Modelled mutations in a minibinder against a rhodanese-like protein

The target was a rhodanese-like domain-containing protein from Bacteroidota. The site considered was a largely helical surface with adjoining loops, where hydrophobic side chains lay among charged and polar ones. All structures and effects on binding were computed, and none was tested experimentally.

Target sequence: MITEESLRQFGVLIHEVRNVSSDEALALLSDGAVILDVRPLFESEYRRFDVKDVIYAPAEGYEYWVKNLPFDRCLIVADASGLKSRTIASRLLADGFRMVVNLSGGLVDWERRGAPVIVDKSKQLMGSCLCQLKPFYYKKRRE

Starting binder sequence: SRERERERAIAYYKSEEGKRELLERLKEEGIDDYFDYYFESLIWMLEEGETFEEFIEYLKSLQ

Computed backbone of the complex, before any changes:
Amino acid sequence: MITEESLRQFGVLIHEVRNVSSDEALALLSDGAVILDVRPLFESEYRRFDVKDVIYAPAEGYEYWVKNLPFDRCLIVADASGLKSRTIASRLLADGFRMVVNLSGGLVDWERRGAPVIVDKSKQLMGSCLCQLKPFYYKKRRE
Amino acid sequence: SRERERERAIAYYKSEEGKRELLERLKEEGIDDYFDYYFESLIWMLEEGETFEEFIEYLKSLQ
């Protein structure tokens, strides 16, 4: 069971936001934490955290979704790199949430360290990422 | 001023020359497959008042 007190044993405090590794995040998830994925939905449809409890809440919609967040659970705020999510975590703390941490390195580092990821290649968007499949891009350019 | 310096840095990394520089640095770190994500992250970090060098140090710290 995660409490404000037990949470202090995890991670490192940087700019008044607690940052946790992927291993620490997995431990927190097994104890009832939830990932708050603040990436745009087109990113999370393509590549996402393969864990049970994820809330998809694009950062730009903060004022609309913040009212519906569970106040009694630990929120692991995450984005692609850990930088935008750190700002969102700070904002949640300022708004009175008490159990908030940031995922250091985001989904990219999570995946690099071997933590579980779901990839749906049918959702890869054309032209917005260098890692996109070439068939759609090359067809348009040649026509 | 610091605000104008930030604005110049953001404009540079949004340019084709700046994007090429970022790509080369990501290649050095072996993470250039994630260019679009790191580009967005760099712009966000610059807007928060941090520097490109601090962004690179952050990436290295994840190794």
């Amino acid at each position: 069971m995660i409490t404000e007190e037990s949470l202090r044993q995890f991670g490192v405090l940087i700019h008044e936001v607690r940052n946790v590794s992927s291993d620490e995040a997995l431990a927190l998830l097994s104890d009832g934490a939830v990932i708050l994925d603040v990436r745009p939905l087109f990113e999370s449809e393509y590549r996402r955290f393969d864990v049970k409890d994820v809330i998809y809440a694009p950062a730009e919609g903060y004022e609309y979704w913040v009212k519906n967040l569970p106040f009694d659970r630990c929120l692991i705020v995450a984005d692609a790199s850990g930088l935008k999510s750190r700002t969102i975590a700070s904002r949640l703390l300022a708004d009175g949430f008490r159990m908030v941490v940031n995922l250091s390195g985001g989904l990219v580092d999570w995946e690099r360290r071997g933590a579980p990821v779901i990839v749906d290649k049918s959702k890869q968007l054309m032209g917005s990422c260098l890692c996109q499949l070439k068939p759609f891009y090359y067809k348009k350019r040649r026509e | 001023s610091r605000e104008r310096e930030r604005e110049r840095a953001i404009a540079y990394y949004k340019s084709e020359e700046g994007k090429r520089e970022l790509l080369e640095r990501l290649k050095e770190e072996g993470i250039d497959d994630y260019f679009d994500y790191y580009f967005e992250s760099l712009i966000w970090m610059l807007e928060e008042g941090e520097t490109f060098e601090e962004f690179i140090e952050y990436l290295k710290s994840l190794q």

The 63-residue binder initially met the target mainly through its third and fourth helices. Each candidate was made from, and compared with, the best design so far, called the parent.

1. Y37D replaced a tyrosine in the binder's third helix that packed against target A80 and V108. The resulting design was predicted to bind far more tightly and became the parent. D37 kept that packing and formed a salt bridge with target R47, while a shift in pose brought binder Y34 against target R112. Pairing the carboxylate with arginine probably drove the gain.

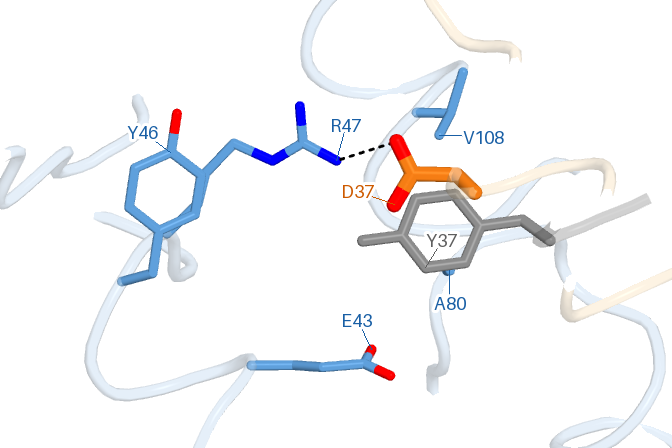
Y37D beside target E43, Y46, R47, A80 and V108, with the old side chain gray, the new one orange and target residues blue. Each close-up shows one of several predicted models, with close polar atoms joined by dashes; a bond that most other predictions lack is treated as absent in the text.

2. F35A shortened a third-helix residue with no steady target contact. The mutation was expected to weaken the complex and was discarded. The pose shifted, and binder A35 and K19 both packed against target L130. These added contacts did not explain the loss.

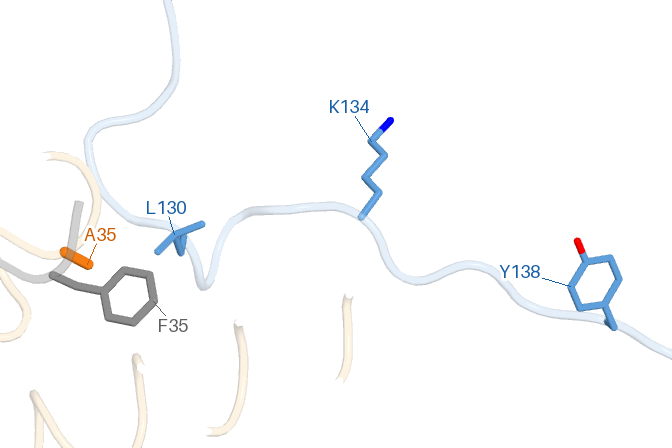
F35A with target L130, K134 and Y138.

3. D33E+D37Y+F39Y altered binder D37, which paired with target R47, and two residues without steady contacts. Modelled binding was far weaker, and the parent was kept. Y37 packed against target A80 and V108 in a shifted pose, while E33 and Y39 made no lasting contact. Losing the R47 bridge was the likeliest cause, and a new bridge from binder E50 to target R86 evidently did not compensate.

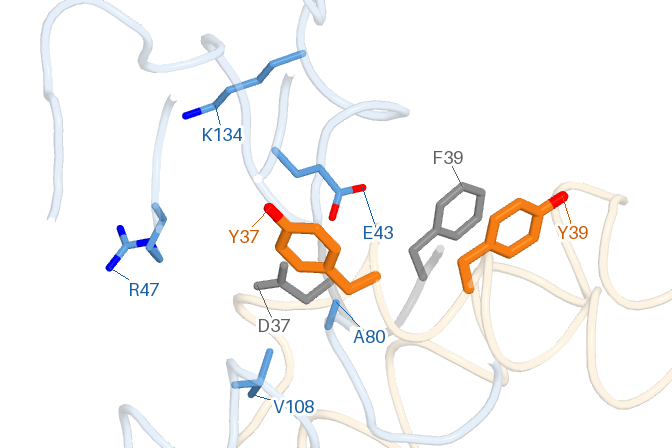
D37Y and F39Y with target E43, R47, A80, V108 and K134.

4. I31E+F39E+L62I changed binder I31, a loop residue resting on target R112, the non-contacting F39, and L62, which met target G105 and R113. The model estimated greatly diminished binding, so the parent stood. I62 preserved the leucine's contacts, and salt bridges formed from binder E31 and E40 to target R112 and K84, respectively. However, binder Y34 lost its packing on R112. Hydrophobic packing there may have outweighed charge pairing, although no mutation was isolated.

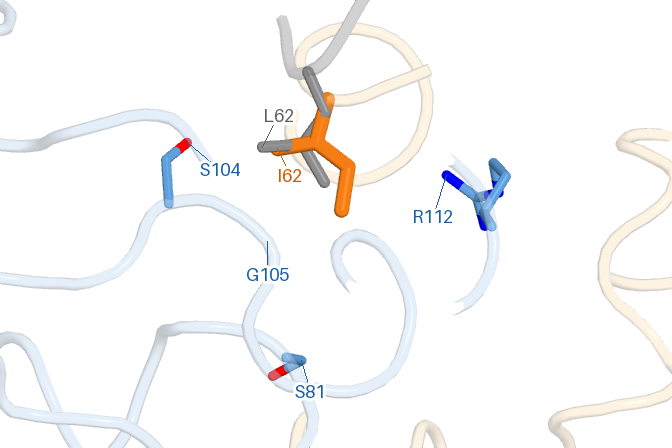
L62I with target S81, S104, G105 and R112.

5. Y38W enlarged a third-helix ring that lay against target S81 and V108. The variant was predicted to bind worse and was dropped. W38 touched the same residues, but the pose moved and binder Y58 no longer packed on S81, suggesting that the indole was too bulky.

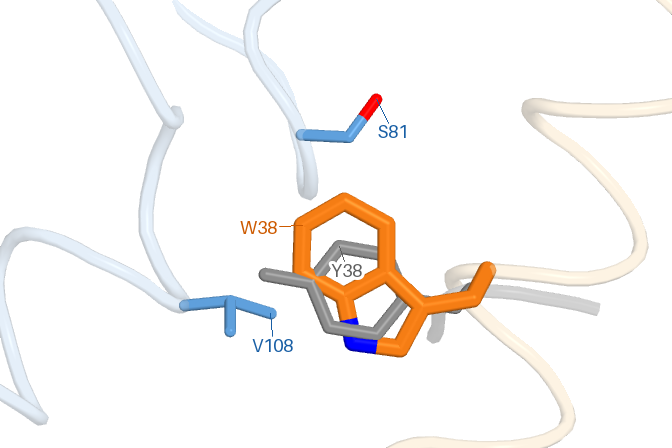
Y38W with target S81 and V108.

6. E40F replaced a third-helix glutamate that had no steady contact in the parent. The resulting binder was computed to be about as tight as the parent, which was retained. F40 packed against target F42, but this aromatic contact apparently brought no net benefit.

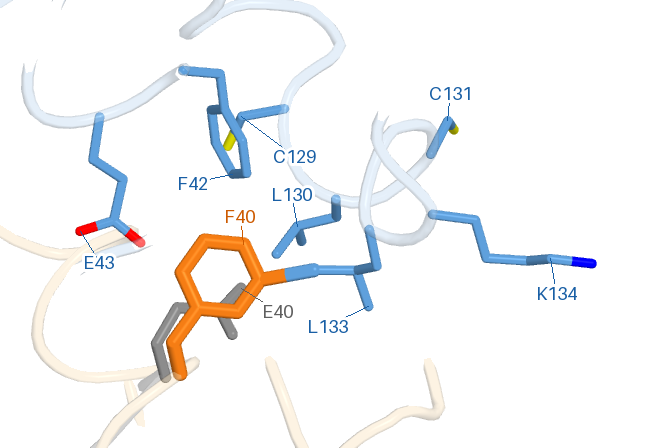
E40F with target F42, E43, C129, L130, C131, L133 and K134.

7. R20Y+D36L altered residues in the binder's second and third helices, neither in steady contact with the target. The pair was expected to weaken the complex greatly and was rejected. No reliable pose emerged, so contacts could not explain the result.

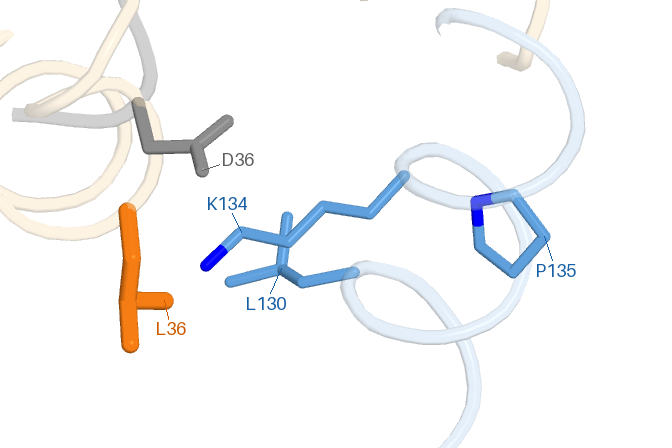
D36L with target L130, K134 and P135.

8. D33E+D36R lengthened one binder aspartate and reversed the charge of another, both lacking steady contacts. Predicted binding was much weaker, leaving the parent in place. The binder could not be positioned with confidence. Added positive charge beside D37 might have disturbed its pairing with target R47, but this was conjecture.

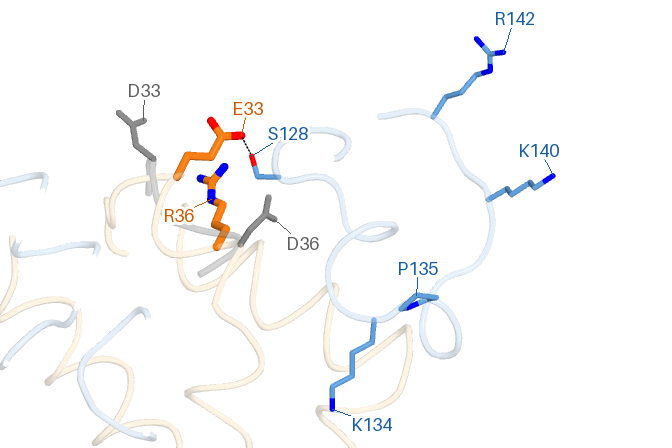
D36R and D33E with target S128, K134, P135, K140 and R142.

9. F35A+E40S shrank two third-helix residues, neither steadily touching the target. The model estimated improved binding, and this candidate became the parent. S40 packed against target P40 and hydrogen-bonded to target E43, whereas A35 only grazed target M126. In the shifted pose, the backbone of binder D33 bonded to target R47, binder D36 met target Y46, and binder D37 gained a bridge to target R39. D37 left target V108, and binder Y58 lost its bond to target G105. Since F35A alone had been unfavorable, the serine probably mattered, replacing an acid near E43 with a small hydrogen-bond donor, though it may have needed A35.

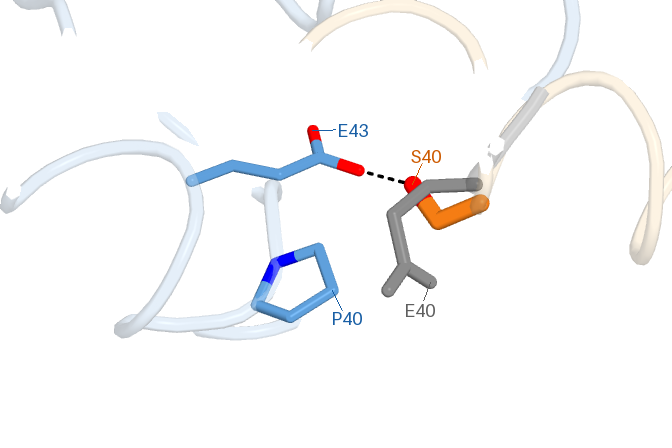
E40S with target P40 and E43, the earlier binder superposed on the new pose.

10. D36Y+D37Y+Y58H changed three interface residues. Binder D36 had contacted target Y46 and Q124 to M126, binder D37 had bridged target R39 and R47, and binder Y58 had lain against target S81 and L83 from the fourth helix. The variant was predicted to bind far worse and was discarded. Its pose was uncertain; removal of the acid at 37 was a plausible contributor.

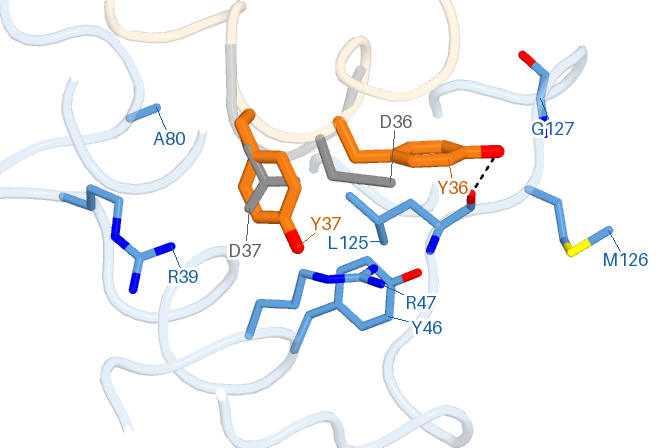
D36Y and D37Y with target R39, Y46, R47, A80, L125, M126 and G127.

11. D36M+D37R+Y58Q replaced the same residues, including the aspartate paired with target R39 and R47. The resulting design was modelled as a much looser binder and was not kept. No dependable pose was found. An arginine at 37 would presumably have repelled those arginines, while glutamine at 58 gave up an aromatic surface for target L83.

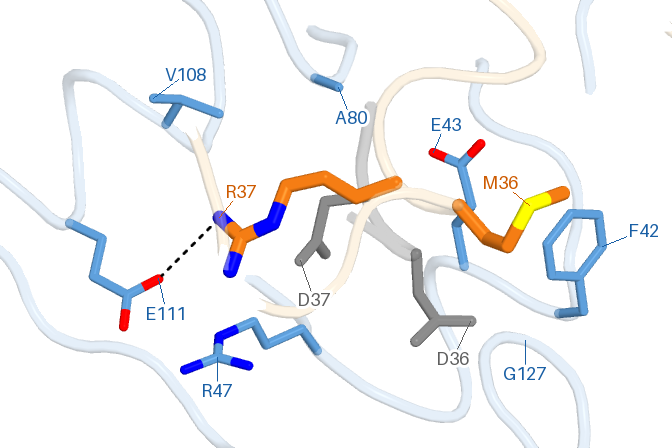
D37R and D36M with target F42, E43, R47, A80, V108, E111 and G127.

12. K19A+Y38G truncated binder K19, which rested on target M126, and binder Y38, which covered target A80, S81 and V108. This was expected to weaken the complex severely, and the parent remained. The model gave no trustworthy placement. Glycine probably removed useful packing and destabilized the helix, though its effect was not separated from that of K19A.

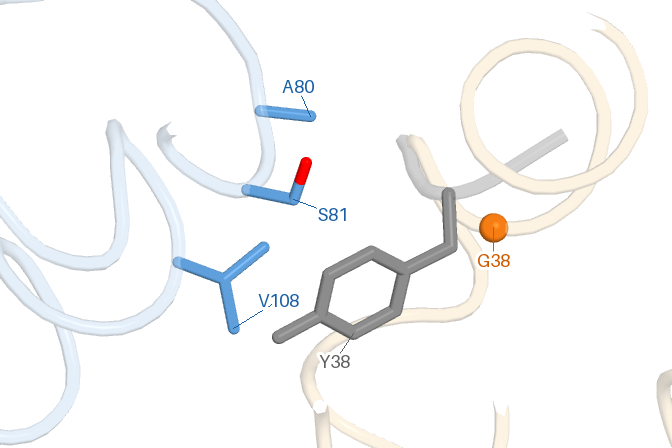
Y38G with target A80, S81 and V108, the variant superposed on the parent's pose.

13. K19I+Y34M+Y38F altered those two positions along with binder Y34, a loop residue that packed against target R47, V108, E111 and R112 and hydrogen-bonded to E111. Computed binding fell far below the parent's, and the candidate was dropped. No pose was reliable. Methionine could supply neither the ring nor the hydroxyl of Y34, which offered one possible explanation.

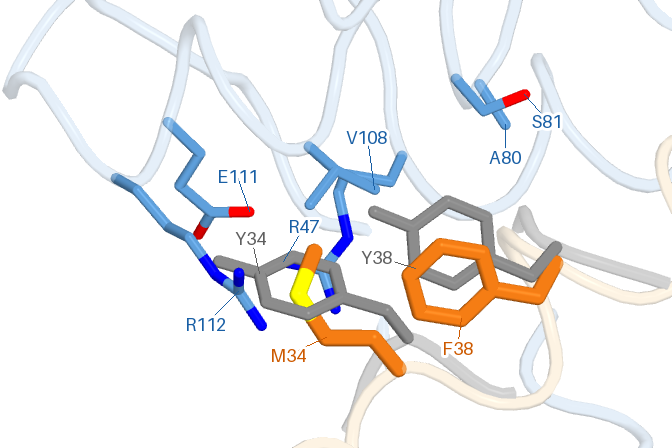
Y34M and Y38F with target R47, A80, S81, V108, E111 and R112.

14. L22F+D36F+E57N changed two binder residues without steady contacts, together with D36, which touched target Y46 and Q124 and bonded to the backbone of target L125 and M126. The model estimated stronger binding, and all three mutations were carried forward. F36 packed against target F42, Y46, Q124 and S128, while F22 and N57 made no steady contact. As the pose shifted, binder M45 met target L83, binder D37 lost target R39, and binder S40 lost target P40 and its backbone bond to target E43. Aromatic packing by F36 was a plausible benefit, but it was not isolated, and other hydrophobic residues at 36 had appeared in unfavorable combinations.

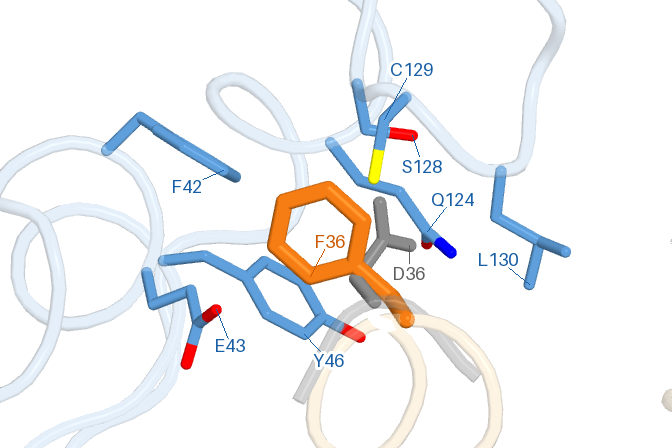
D36F with target F42, E43, Y46, Q124, S128, C129 and L130.

15. F36D+D37Y removed the binder's ring from target F42 and Y46 and its acid from target R47. The variant was predicted to bind far worse and was rejected. Its placement was uncertain, but the result suggested that the ring and the acid could not simply trade places.

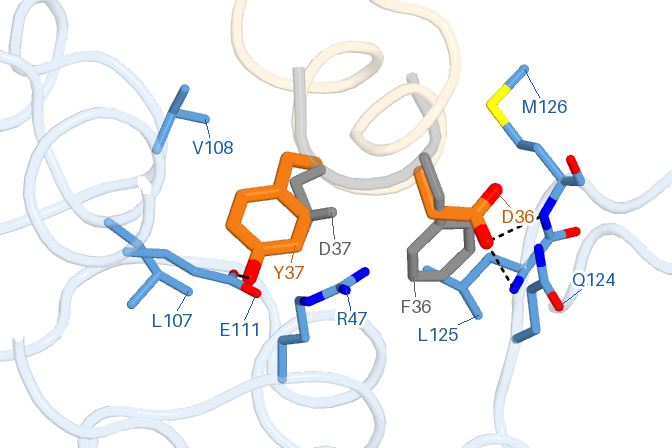
F36D and D37Y with target R47, L107, V108, E111, Q124, L125 and M126.

16. I31L exchanged the binder loop isoleucine lying against target R112 for its isomer. The resulting design was predicted to bind more tightly and became the parent. L31 kept the packing, and the backbone of binder G30 gained a hydrogen bond to R112. Removing the branch near the backbone may have let the loop settle against the arginine.

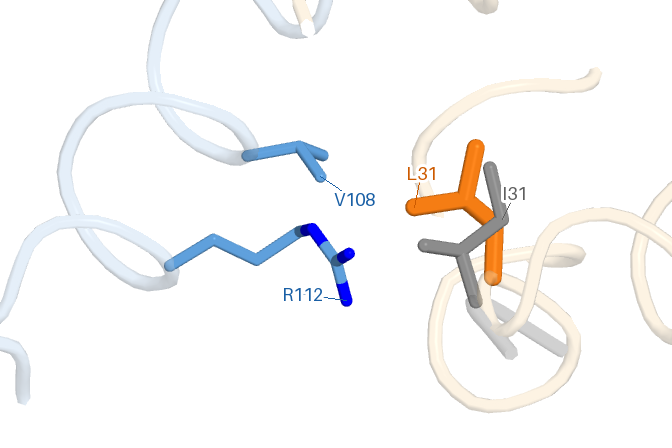
I31L with target V108 and R112.

17. L23R+A35F+D37F altered binder L23, which packed on target L130, A35, which grazed it, and D37, the partner of target R47. The combination was expected to weaken the complex greatly and was discarded. R23 only brushed target S128, and F35 made no steady contact. F37 packed against target E43, Y46, R47, A80 and V108, but the salt bridge vanished, as did the contacts of binder D33 and Y34 with R47. Broader packing apparently could not offset the losses at R47 and L130.

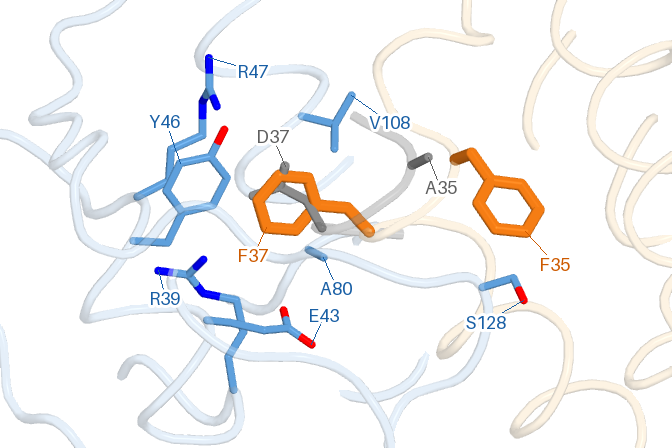
D37F and A35F with target R39, E43, Y46, R47, A80, V108 and S128.

The best design was candidate 16, carrying L22F+I31L+F35A+D36F+Y37D+E40S+E57N. It had a confidently modelled interface and was predicted to bind far better than the starting design.

Final binder sequence: SRERERERAIAYYKSEEGKREFLERLKEEGLDDYAFDYFSSLIWMLEEGETFEEFINYLKSLQ

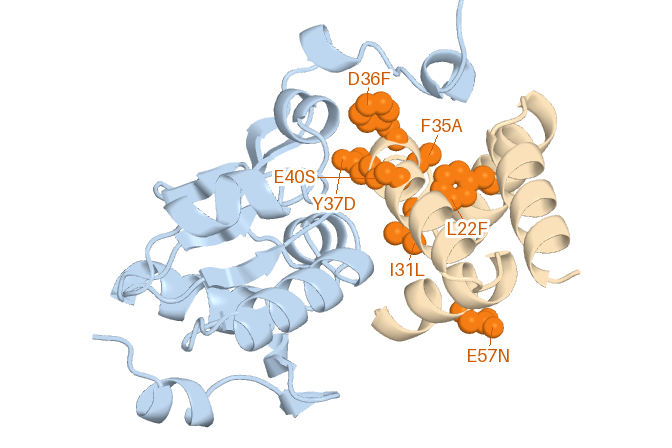
The final complex, with the target pale blue, the binder pale orange and side chains differing from the start as orange spheres.

The predictions most clearly favored aspartate at binder position 37, facing target R47. Around it they favored tyrosine at 34 against target V108, E111 and R112, tyrosine at 38 against target S81 and V108, and leucine at 31 against R112. Phenylalanine at 36, beside target F42 and Y46, and serine at 40, bonding to target E43, were also favored, although only as parts of combinations.

Binder W44, F55 and Y58 supplied aromatic packing on target L83, while binder S41 bonded to target S81 and binder L62 met target G105 and R113. Binder L23 packed on target L130, and binder K19 and F39 on target L133. None of these was tested alone.

The predictions argued against giving up the acid at 37, enlarging the ring at 38 and, less certainly, removing that ring or placing a charge at 31. Additional contacts were no guarantee of better predicted binding, particularly when packing on target S81 or R112 was lost elsewhere.